Student: The target is a DUF995 domain-containing protein from Pseudoruegeria: MKAILAAVLALAPATGFAAEWKTLGENEILAVLAGASVEYIAARQEFLSSGDTIWDTGEKQLGHWTVNGGKYCSQWPPSSEITCYTVEQMVEDESRIRFTDPQGKVSNGRITGRK

The starting binder is an antibody Fv: VH: EVQLVESGGGLIQPGGSLRLSCVVSGFTSDLYFDSWIRQAPGKGLEWVSVIYPGGLTNYADSVKGRFTISRDSSQNTLYLQMNSLRAEDTAVYYCARFSENSSAWGQGTLVTVSS VL: DIQMTQSPSPLSASVGDRVTITCQASQDDALLYNWYQQKPGKAPKLLIHDTDNLQAGVPSRFSGSGSGTDFTFTISSLQPEDIATYYCQQLGFYSMTFGGGTKVEIK

Here is the predicted structure of the unmutated complex.
């Protein structure tokens, strides 16, 4: 059962490839996000080096972002709520990032540009 | 659970106009967009149009300038206004809601463009 | 616009066979890739989202893999109820493209 169970996880060479993700630390999150443009399934976001961020679904919202406690944190007025996310980057493709909220919900993004 | 129900299909002559409706019920907590996809008899799936939560829209080149997607949020209804219809617009039209990890589809409504 | 080239089309196989369907994207800038099953007279059903994530309730004989522009959908042991047309899909920012479809038949 040891070899068979382990072999099930690795049975399909090449065709079973799964992406590797690394968790970004505080300085890495800042380096990756500052100045970045990111696309999501139904929105685009710009991360300004000023600490402003713009969320665009066809209607733009201005928010504020920081890096704190090894996480990306944002606030979207008029709400005062701050939400913080774990940030991961795909090892094989550094344009691919994902955010995990406190409830474990994952949102995937693709970096499409940088200023 | 999201459910979508299309209506408004039928037989129309070339050059005519038709408006499709899609009533959406159920709750979507994730970021999503809504779309029209069509399938000509015996053919594959063809994307037609998309609308984002903030009103951003886009169209396939084959329908651009003739079709308009819109939403009435007070009635949870998605529309497709189809003008200057051509024989090649003959298809089953599906409305669908897409999120990062899900899609929900209606059962489709048939549009036949024929003399 | 991203083109999705899907092969084979059609595909004939025996019950119990391993079935492999491939899609190639013309560009590597989609947000994610999905796989659908469609039976005659029905709307498409999402089987796999974001390359390799199986939808709830979908049998484990279905799987997906791939990276960059090359994606693979596999049925490890074809069952009679798997007769359907399968489509890959790319999702981009406010657009999408479907592959041409692969009709899977039992021989």
């Amino acid at each position: 059962m040891k070899a068979i169970l382990a072999a099930v996880l690795a049975l399909a060479p090449a065709t079973g490839f799964a992406a590797e993700w690394k968790t970004l630390g505080e300085n890495e999150i800042l380096a990756v996000l500052a100045g970045a443009s990111v696309e999501y399934i139904a929105a685009r976001q710009e991360f300004l080096s000023s600490g402003d961020t713009i969320w665009d679904t066809g209607e733009k919202q201005l928010g504020h972002w920081t890096v704190n406690g090894g996480k990306y944190c944002s606030q979207w007025p008029p709400s005062s709520e701050i939400t913080c996310y774990t940030v991961e980057q795909m090892v094989e493709d550094e344009s691919r990032i994902r955010f995990t909220d406190p409830q474990g919900k994952v949102s995937n993004g693709r970096i499409t540009g940088r200023k | 659970e999201v459910q979508l129900v299309e209506s408004g299909g039928g037989l129309i002559q070339p050059g005519g106009s038709l408006r499709l409706s899609c009533v959406v019920s159920g709750f979507t907590s994730d970021l999503y967009f809504d779309s029209w996809i069509r399938q000509a008899p015996g053919k594959g799936l063809e994307w037609v149009s998309v609308i984002y939560p903030g009103g951003l829209t886009n169209y396939a080149d084959s329908v651009k300038g003739r079709f308009t997607i819109s939403r009435d949020s007070s009635q949870n209804t998605l529309y497709l206004q189809m003008n200057s219809l051509r024989a090649e617009d003959t298809a089953v039209y599906y409305c669908a809601r897409f999120s990062e990890n899900s899609s929900a589809w209606g059962q489709g409504t048939l549009v036949t463009v024929s003399s | 616009d991203i083109q999705m080239t899907q092969s084979p089309s059609p595909l004939s196989a025996s019950v119990g066979d391993r079935v492999t369907i491939t899609c190639q994207a013309s560009q590597d800038d989609a947000l994610l890739y999905n796989w659908y099953q469609q039976k005659p007279g029905k709307a498409p059903k999402l089987l796999i989202h974001d390359t390799d994530n199986l939808q709830a309730g979908v049998p484990s004989r279905f799987s997906g893999s791939g990276s960059g522009t090359d994606f693979t959908f596999t049925i490890s042991s074809l069952q009679p109820e798997d007769i359907a047309t399968y489509y890959c899909q790319q999702l981009g920012f406010y657009s999408m493209t479907f592959g041409g479809g692969t009709k899977v038949e039992i021989k």

Where do they meet?

Tutor: Mostly on target strands and loops around Ile41, Thr57 and Asn108, with Arg96 and Lys105 offering salt bridges. HC and LC mark the binder's heavy and light chains, each numbered sequentially. All structures and binding changes here are computed predictions, not measurements.

Student: LC Leu31 rests against target Tyr40 and Ile41, its backbone hydrogen-bonding to Arg96. Does LC p.Leu31Ile cost any binding?

Tutor: No, predicted binding rises greatly, making this the best design so far. Ile31 loses the Arg96 bond but adds target Glu39 and Asn108, while LC Asp50 gains a hydrogen bond to Asn108. Branching nearer the backbone may fit this surface better.

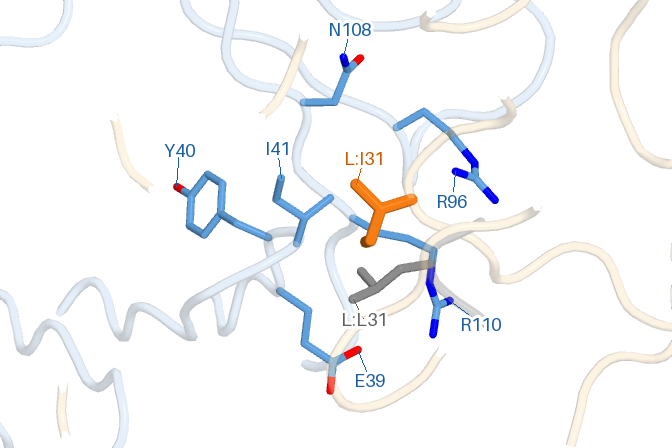
LC p.Leu31Ile, old side chain gray and new orange, with target residues including Tyr40, Ile41 and Asn108 in blue. Dashes in these pictures mark polar contacts in a single prediction; the description keeps to bonds found in a majority of the models.

Student: HC Glu100 touches target Val106 and Ser107 and hydrogen-bonds to Asn108. Is HC p.Glu100Asp stronger, weaker or unchanged?

Tutor: No change is predicted, so Glu100 stays. The shorter acid loses Val106 but keeps the Asn108 bonds, which probably matter more.

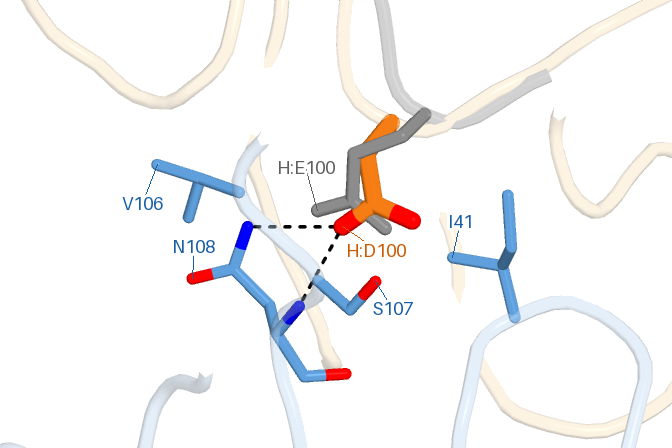
HC p.Glu100Asp beside target Val106, Ser107 and Asn108.

Student: HC Leu56 lies against target Thr57 and Gly58, and LC Ala30's backbone bonds to target Arg96. What's the verdict on HC p.Leu56His with LC p.Ala30Tyr?

Tutor: Unfavourable, with weaker predicted binding. Tyr30 adds packing against Arg96, but His56 loses Thr57, as does one hydrogen bond from HC Gly54. Loosening that loop may be responsible, though neither substitution is isolated.

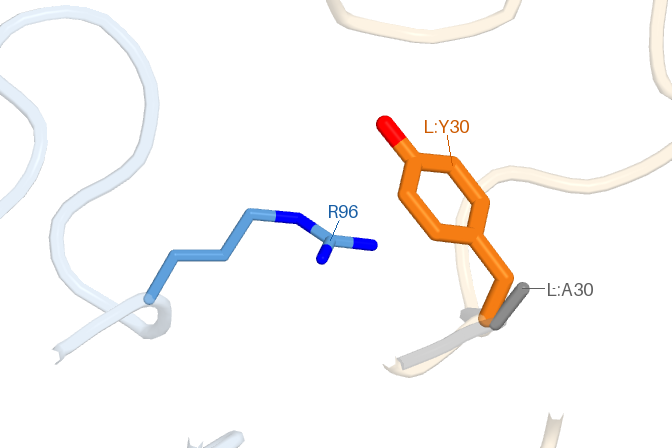
LC p.Ala30Tyr beside target Arg96.

Student: HC Gly54 bonds backbone to backbone with target Thr57, and LC Asp50 bonds to target Asn108. Is HC p.Gly54His with LC p.Asp50Ala an improvement?

Tutor: No, a predicted step backward. His54 hydrogen-bonds to target Thr57 and Glu59 but gives up the backbone pairing, and Ala50 only grazes Asn108. Either loss could explain it.

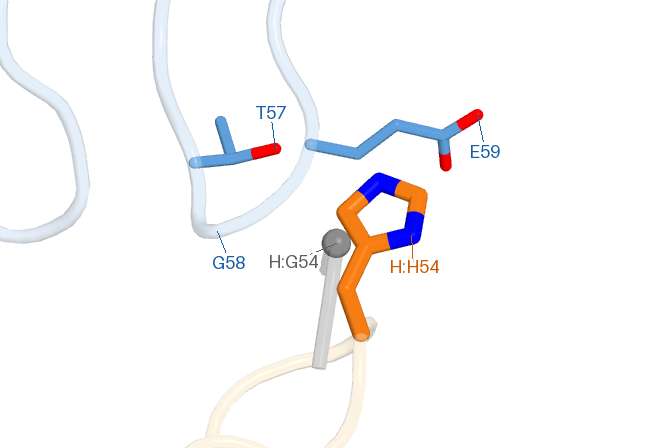
HC p.Gly54His beside target Thr57, Gly58 and Glu59.

Student: HC Leu56 still meets target Thr57 and Gly58, while LC Asp29 touches target Arg110 and bonds to it through the backbone. Summarise the consequence of HC p.Leu56Arg with LC p.Asp29Lys.

Tutor: Enhanced predicted binding, and both carry forward. Arg56 forms a salt bridge with target Asp56, despite target Arg44 nearby. Lys29 hardly reaches Arg110, but LC Asp28 now bridges to it. The new charge pairs plausibly help.

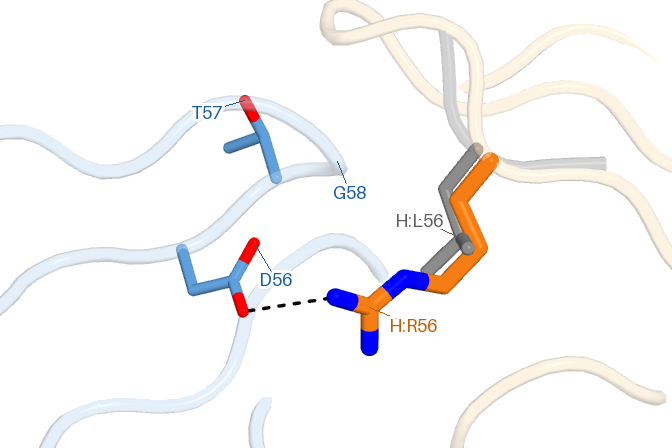
HC p.Leu56Arg beside target Asp56, Thr57 and Gly58.

Student: HC Tyr52 bonds to target Ile41's backbone and contacts Ile41, Ala42 and Thr57; HC Asn101 has no stable partner. Does HC p.Tyr52Ser with HC p.Asn101Asp cost anything?

Tutor: No, modelled binding improves, and both join the best design so far. Ser52 bonds to Thr57's backbone, Asp101 pairs with target Lys105, and LC Tyr94 gains bonds to the Ile41 and Ala42 backbone, although HC Arg56 loses its salt bridge. Removing the ring may make room for Tyr94, but the added charge pair could matter as much.

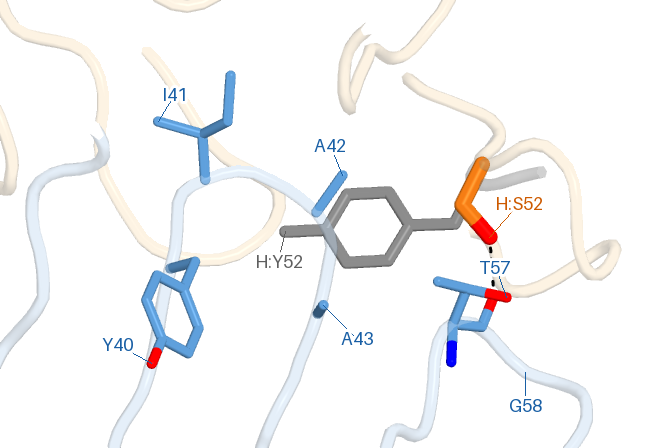
HC p.Tyr52Ser beside target Ile41, Ala42 and Thr57.

Student: LC Phe93 sits against target Glu39, Ala43 and Arg44. Sort LC p.Phe93Tyr: stronger, weaker or no change?

Tutor: No change in predicted binding, so Phe93 stays. Tyrosine meets the same residues, and its hydroxyl apparently adds nothing.

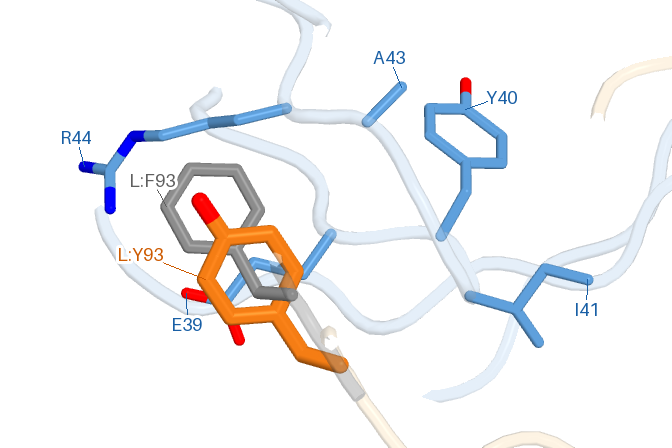
LC p.Phe93Tyr beside target Glu39, Ala43 and Arg44.

Student: LC Ile31 now touches target Tyr40, Ile41, Asn108 and Arg110; LC Tyr94 bonds to the target backbone at Ile41, Ala42 and Thr57. Your verdict on LC p.Ile31Leu with LC p.Tyr94Leu?

Tutor: Neutral in the prediction, so neither is kept. Leu94 retains the Ile41 bond but loses the other two, while HC Arg56 regains its salt bridge. Leu31 now reaches Asn108 too, so isoleucine's earlier advantage may depend on its surroundings, or the two substitutions may offset each other.

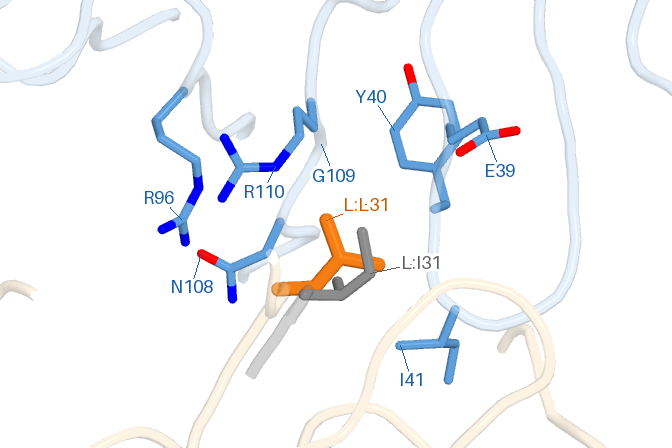
LC p.Ile31Leu beside target Tyr40, Ile41, Asn108 and Arg110.

Student: HC Glu100 contacts target Ser107 and bonds to Asn108. Is HC p.Glu100Asp an improvement on this newer background?

Tutor: No, it's predicted to be on par, and Glu100 remains. Asp100 sheds packing but keeps both Asn108 hydrogen bonds, again suggesting those are what count.

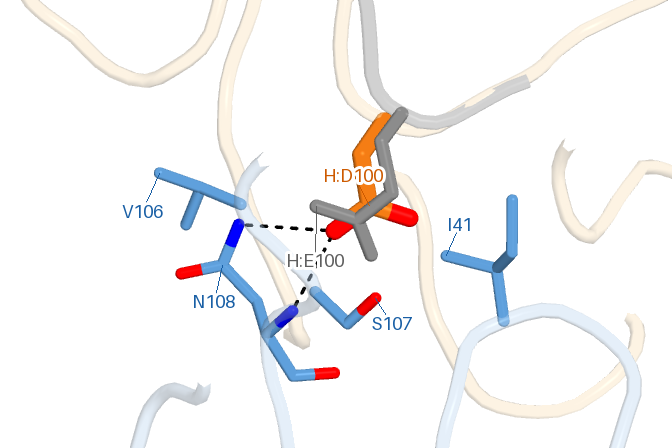
HC p.Glu100Asp beside target Ser107 and Asn108.

Student: HC Phe98 just brushes target Ile41, and LC Phe93 covers target Glu39, Ala43 and Arg44. Summarise HC p.Phe98Arg with LC p.Phe93Tyr.

Tutor: Greatly reduced predicted binding. Neither new residue holds a lasting target contact. Since Tyr93 alone is neutral, suspicion falls on Arg98: a charge may be poorly tolerated near hydrophobic Ile41, or the original ring may support the binder's loops.

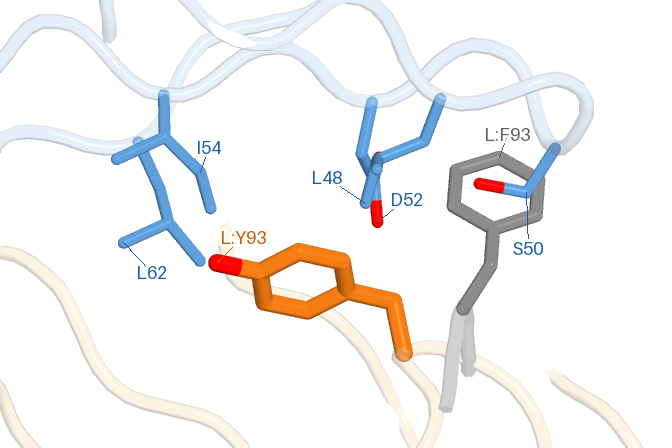
LC p.Phe93Tyr, with the old binder laid onto the new pose, near target Leu48, Ile54 and Leu62.

Student: LC Lys29's backbone bonds to target Arg110, and LC Leu91 presses against target Ile41. Does LC p.Lys29Gln with LC p.Leu91Asp cost us?

Tutor: Yes, predicted binding falls sharply. The binder cannot be placed reliably, so its contacts are unknown. Burying an acid against Ile41 is a plausible cause, though Gln29 cannot be cleared.

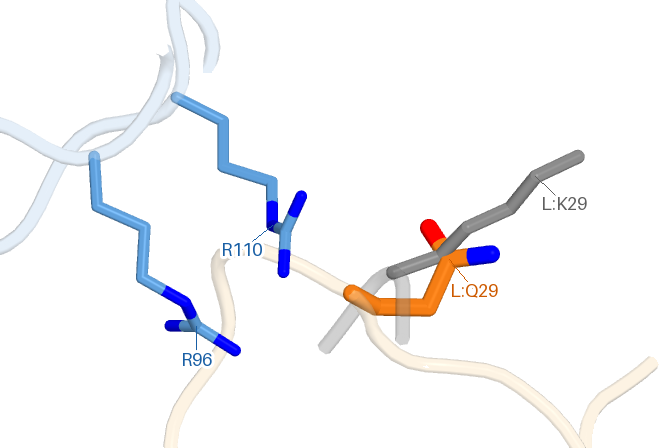
LC p.Lys29Gln, laid onto the earlier design's pose, near target Arg96 and Arg110.

Student: LC Asp50 hydrogen-bonds to target Asn108. Which bin for LC p.Asp50His: stronger, weaker or unchanged?

Tutor: A weaker binder, as modelled. His50 still bonds to Asn108, so the local contacts don't explain it. Lost charge or added bulk may shift the fit, since HC Gly54 loses its backbone pairing with target Thr57.

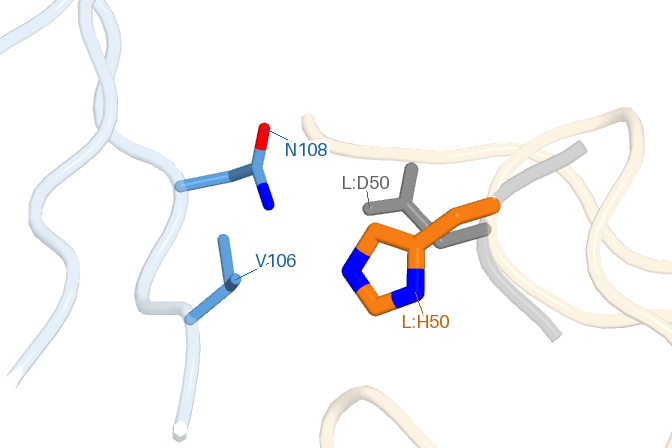
LC p.Asp50His beside target Val106 and Asn108.

Student: Back to LC Phe93, against target Glu39, Ala43 and Arg44. What's the verdict on LC p.Phe93Leu?

Tutor: Neutral. Computed binding is unchanged, and Phe93 stays. Leucine trades Arg44 for target Ala42, suggesting that a nonaromatic hydrophobic side chain suffices.

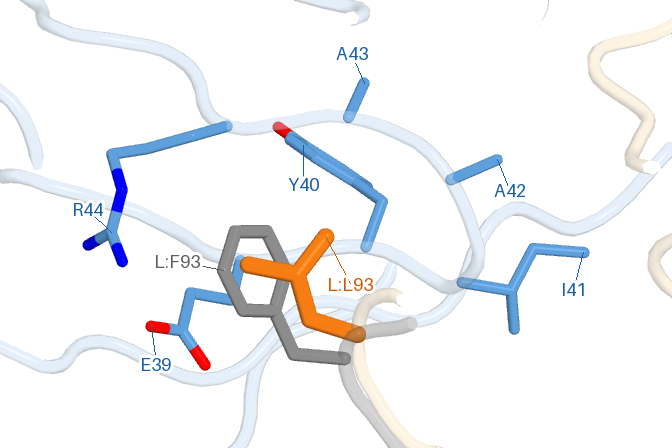
LC p.Phe93Leu beside target Glu39, Ala42, Ala43 and Arg44.

Student: HC Glu100 bonds to target Asn108's backbone and side chain, while LC Leu32 skims target Ile41 and Asn108. Does HC p.Glu100Phe with LC p.Leu32Tyr improve on the best design so far?

Tutor: No, it's a large predicted step backward. Phe100 touches only target Val106. Tyr32 packs against Ile41 and Asn108 and bonds to the latter's backbone. Losing the acid's hydrogen bonds probably hurts, though Tyr32's bulk may also contribute.

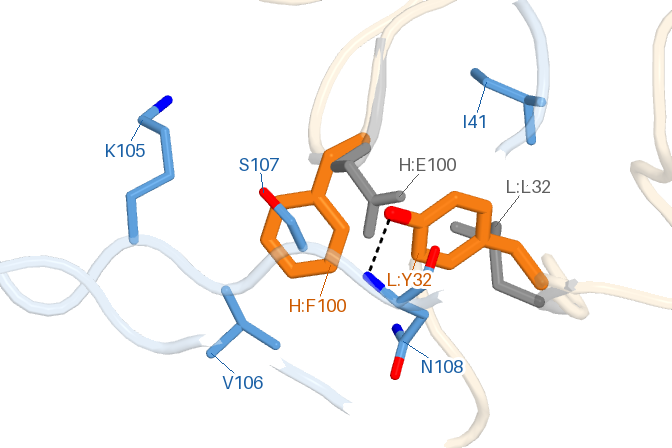
HC p.Glu100Phe and LC p.Leu32Tyr beside target Ile41, Val106 and Asn108.

Student: LC Asp50 bonds to target Asn108, and LC Leu91 contacts target Ile41. Summarise LC p.Asp50Asn with LC p.Leu91Phe.

Tutor: Much reduced predicted binding. Asn50 scarcely meets Asn108, while Phe91 stays against Ile41. Every variant removing Asp50 fares worse, hinting that its charge matters, but the larger ring could also crowd the site.

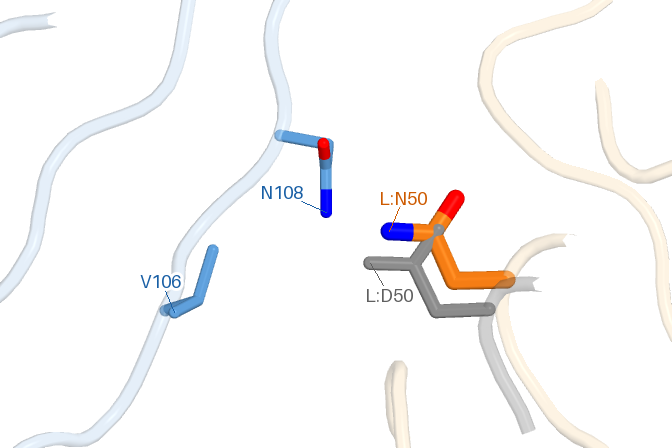
LC p.Asp50Asn beside target Val106 and Asn108.

Student: Which design comes out best overall?

Tutor: The one carrying HC p.Tyr52Ser, p.Leu56Arg and p.Asn101Asp with LC p.Asp29Lys and p.Leu31Ile. Its interface is confidently modelled, and its predicted binding is far better than at the start.

Its sequence is: VH: EVQLVESGGGLIQPGGSLRLSCVVSGFTSDLYFDSWIRQAPGKGLEWVSVISPGGRTNYADSVKGRFTISRDSSQNTLYLQMNSLRAEDTAVYYCARFSEDSSAWGQGTLVTVSS VL: DIQMTQSPSPLSASVGDRVTITCQASQDKAILYNWYQQKPGKAPKLLIHDTDNLQAGVPSRFSGSGSGTDFTFTISSLQPEDIATYYCQQLGFYSMTFGGGTKVEIK

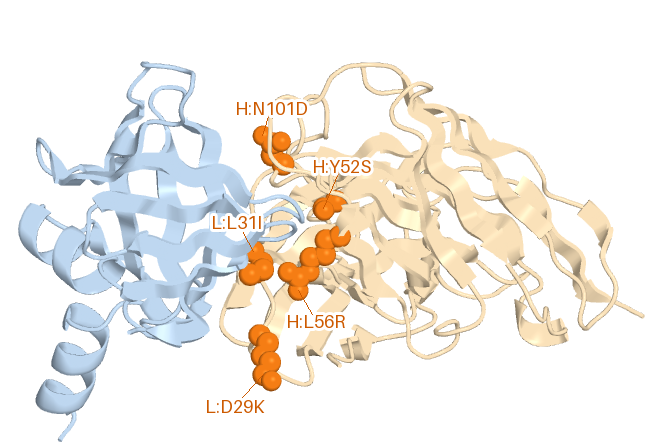
The final complex, target pale blue and binder pale orange, with side chains that differ from the start as orange spheres.

Student: So what does this target want from a binder?

Tutor: The predictions favour hydrophobic side chains around target Ile41: HC Leu31 and Phe33, and LC Ile31 and Leu91. Around those they favour acids, with Glu or Asp at HC 100 and Asp at LC 50 bonding to target Asn108, HC Asp30 and Asp101 pairing with target Lys105, and LC Asp28 pairing with target Arg96 and Arg110. Small HC Ser52 and Gly54 hold the backbone of target Thr57, while LC 93 accepts Phe, Tyr or Leu.

They argue against replacing LC Asp50. Less certainly, because the evidence comes from paired substitutions, they also disfavour bulk at HC 54, an aromatic at HC 100, and charges beside target Ile41 at HC 98 or LC 91.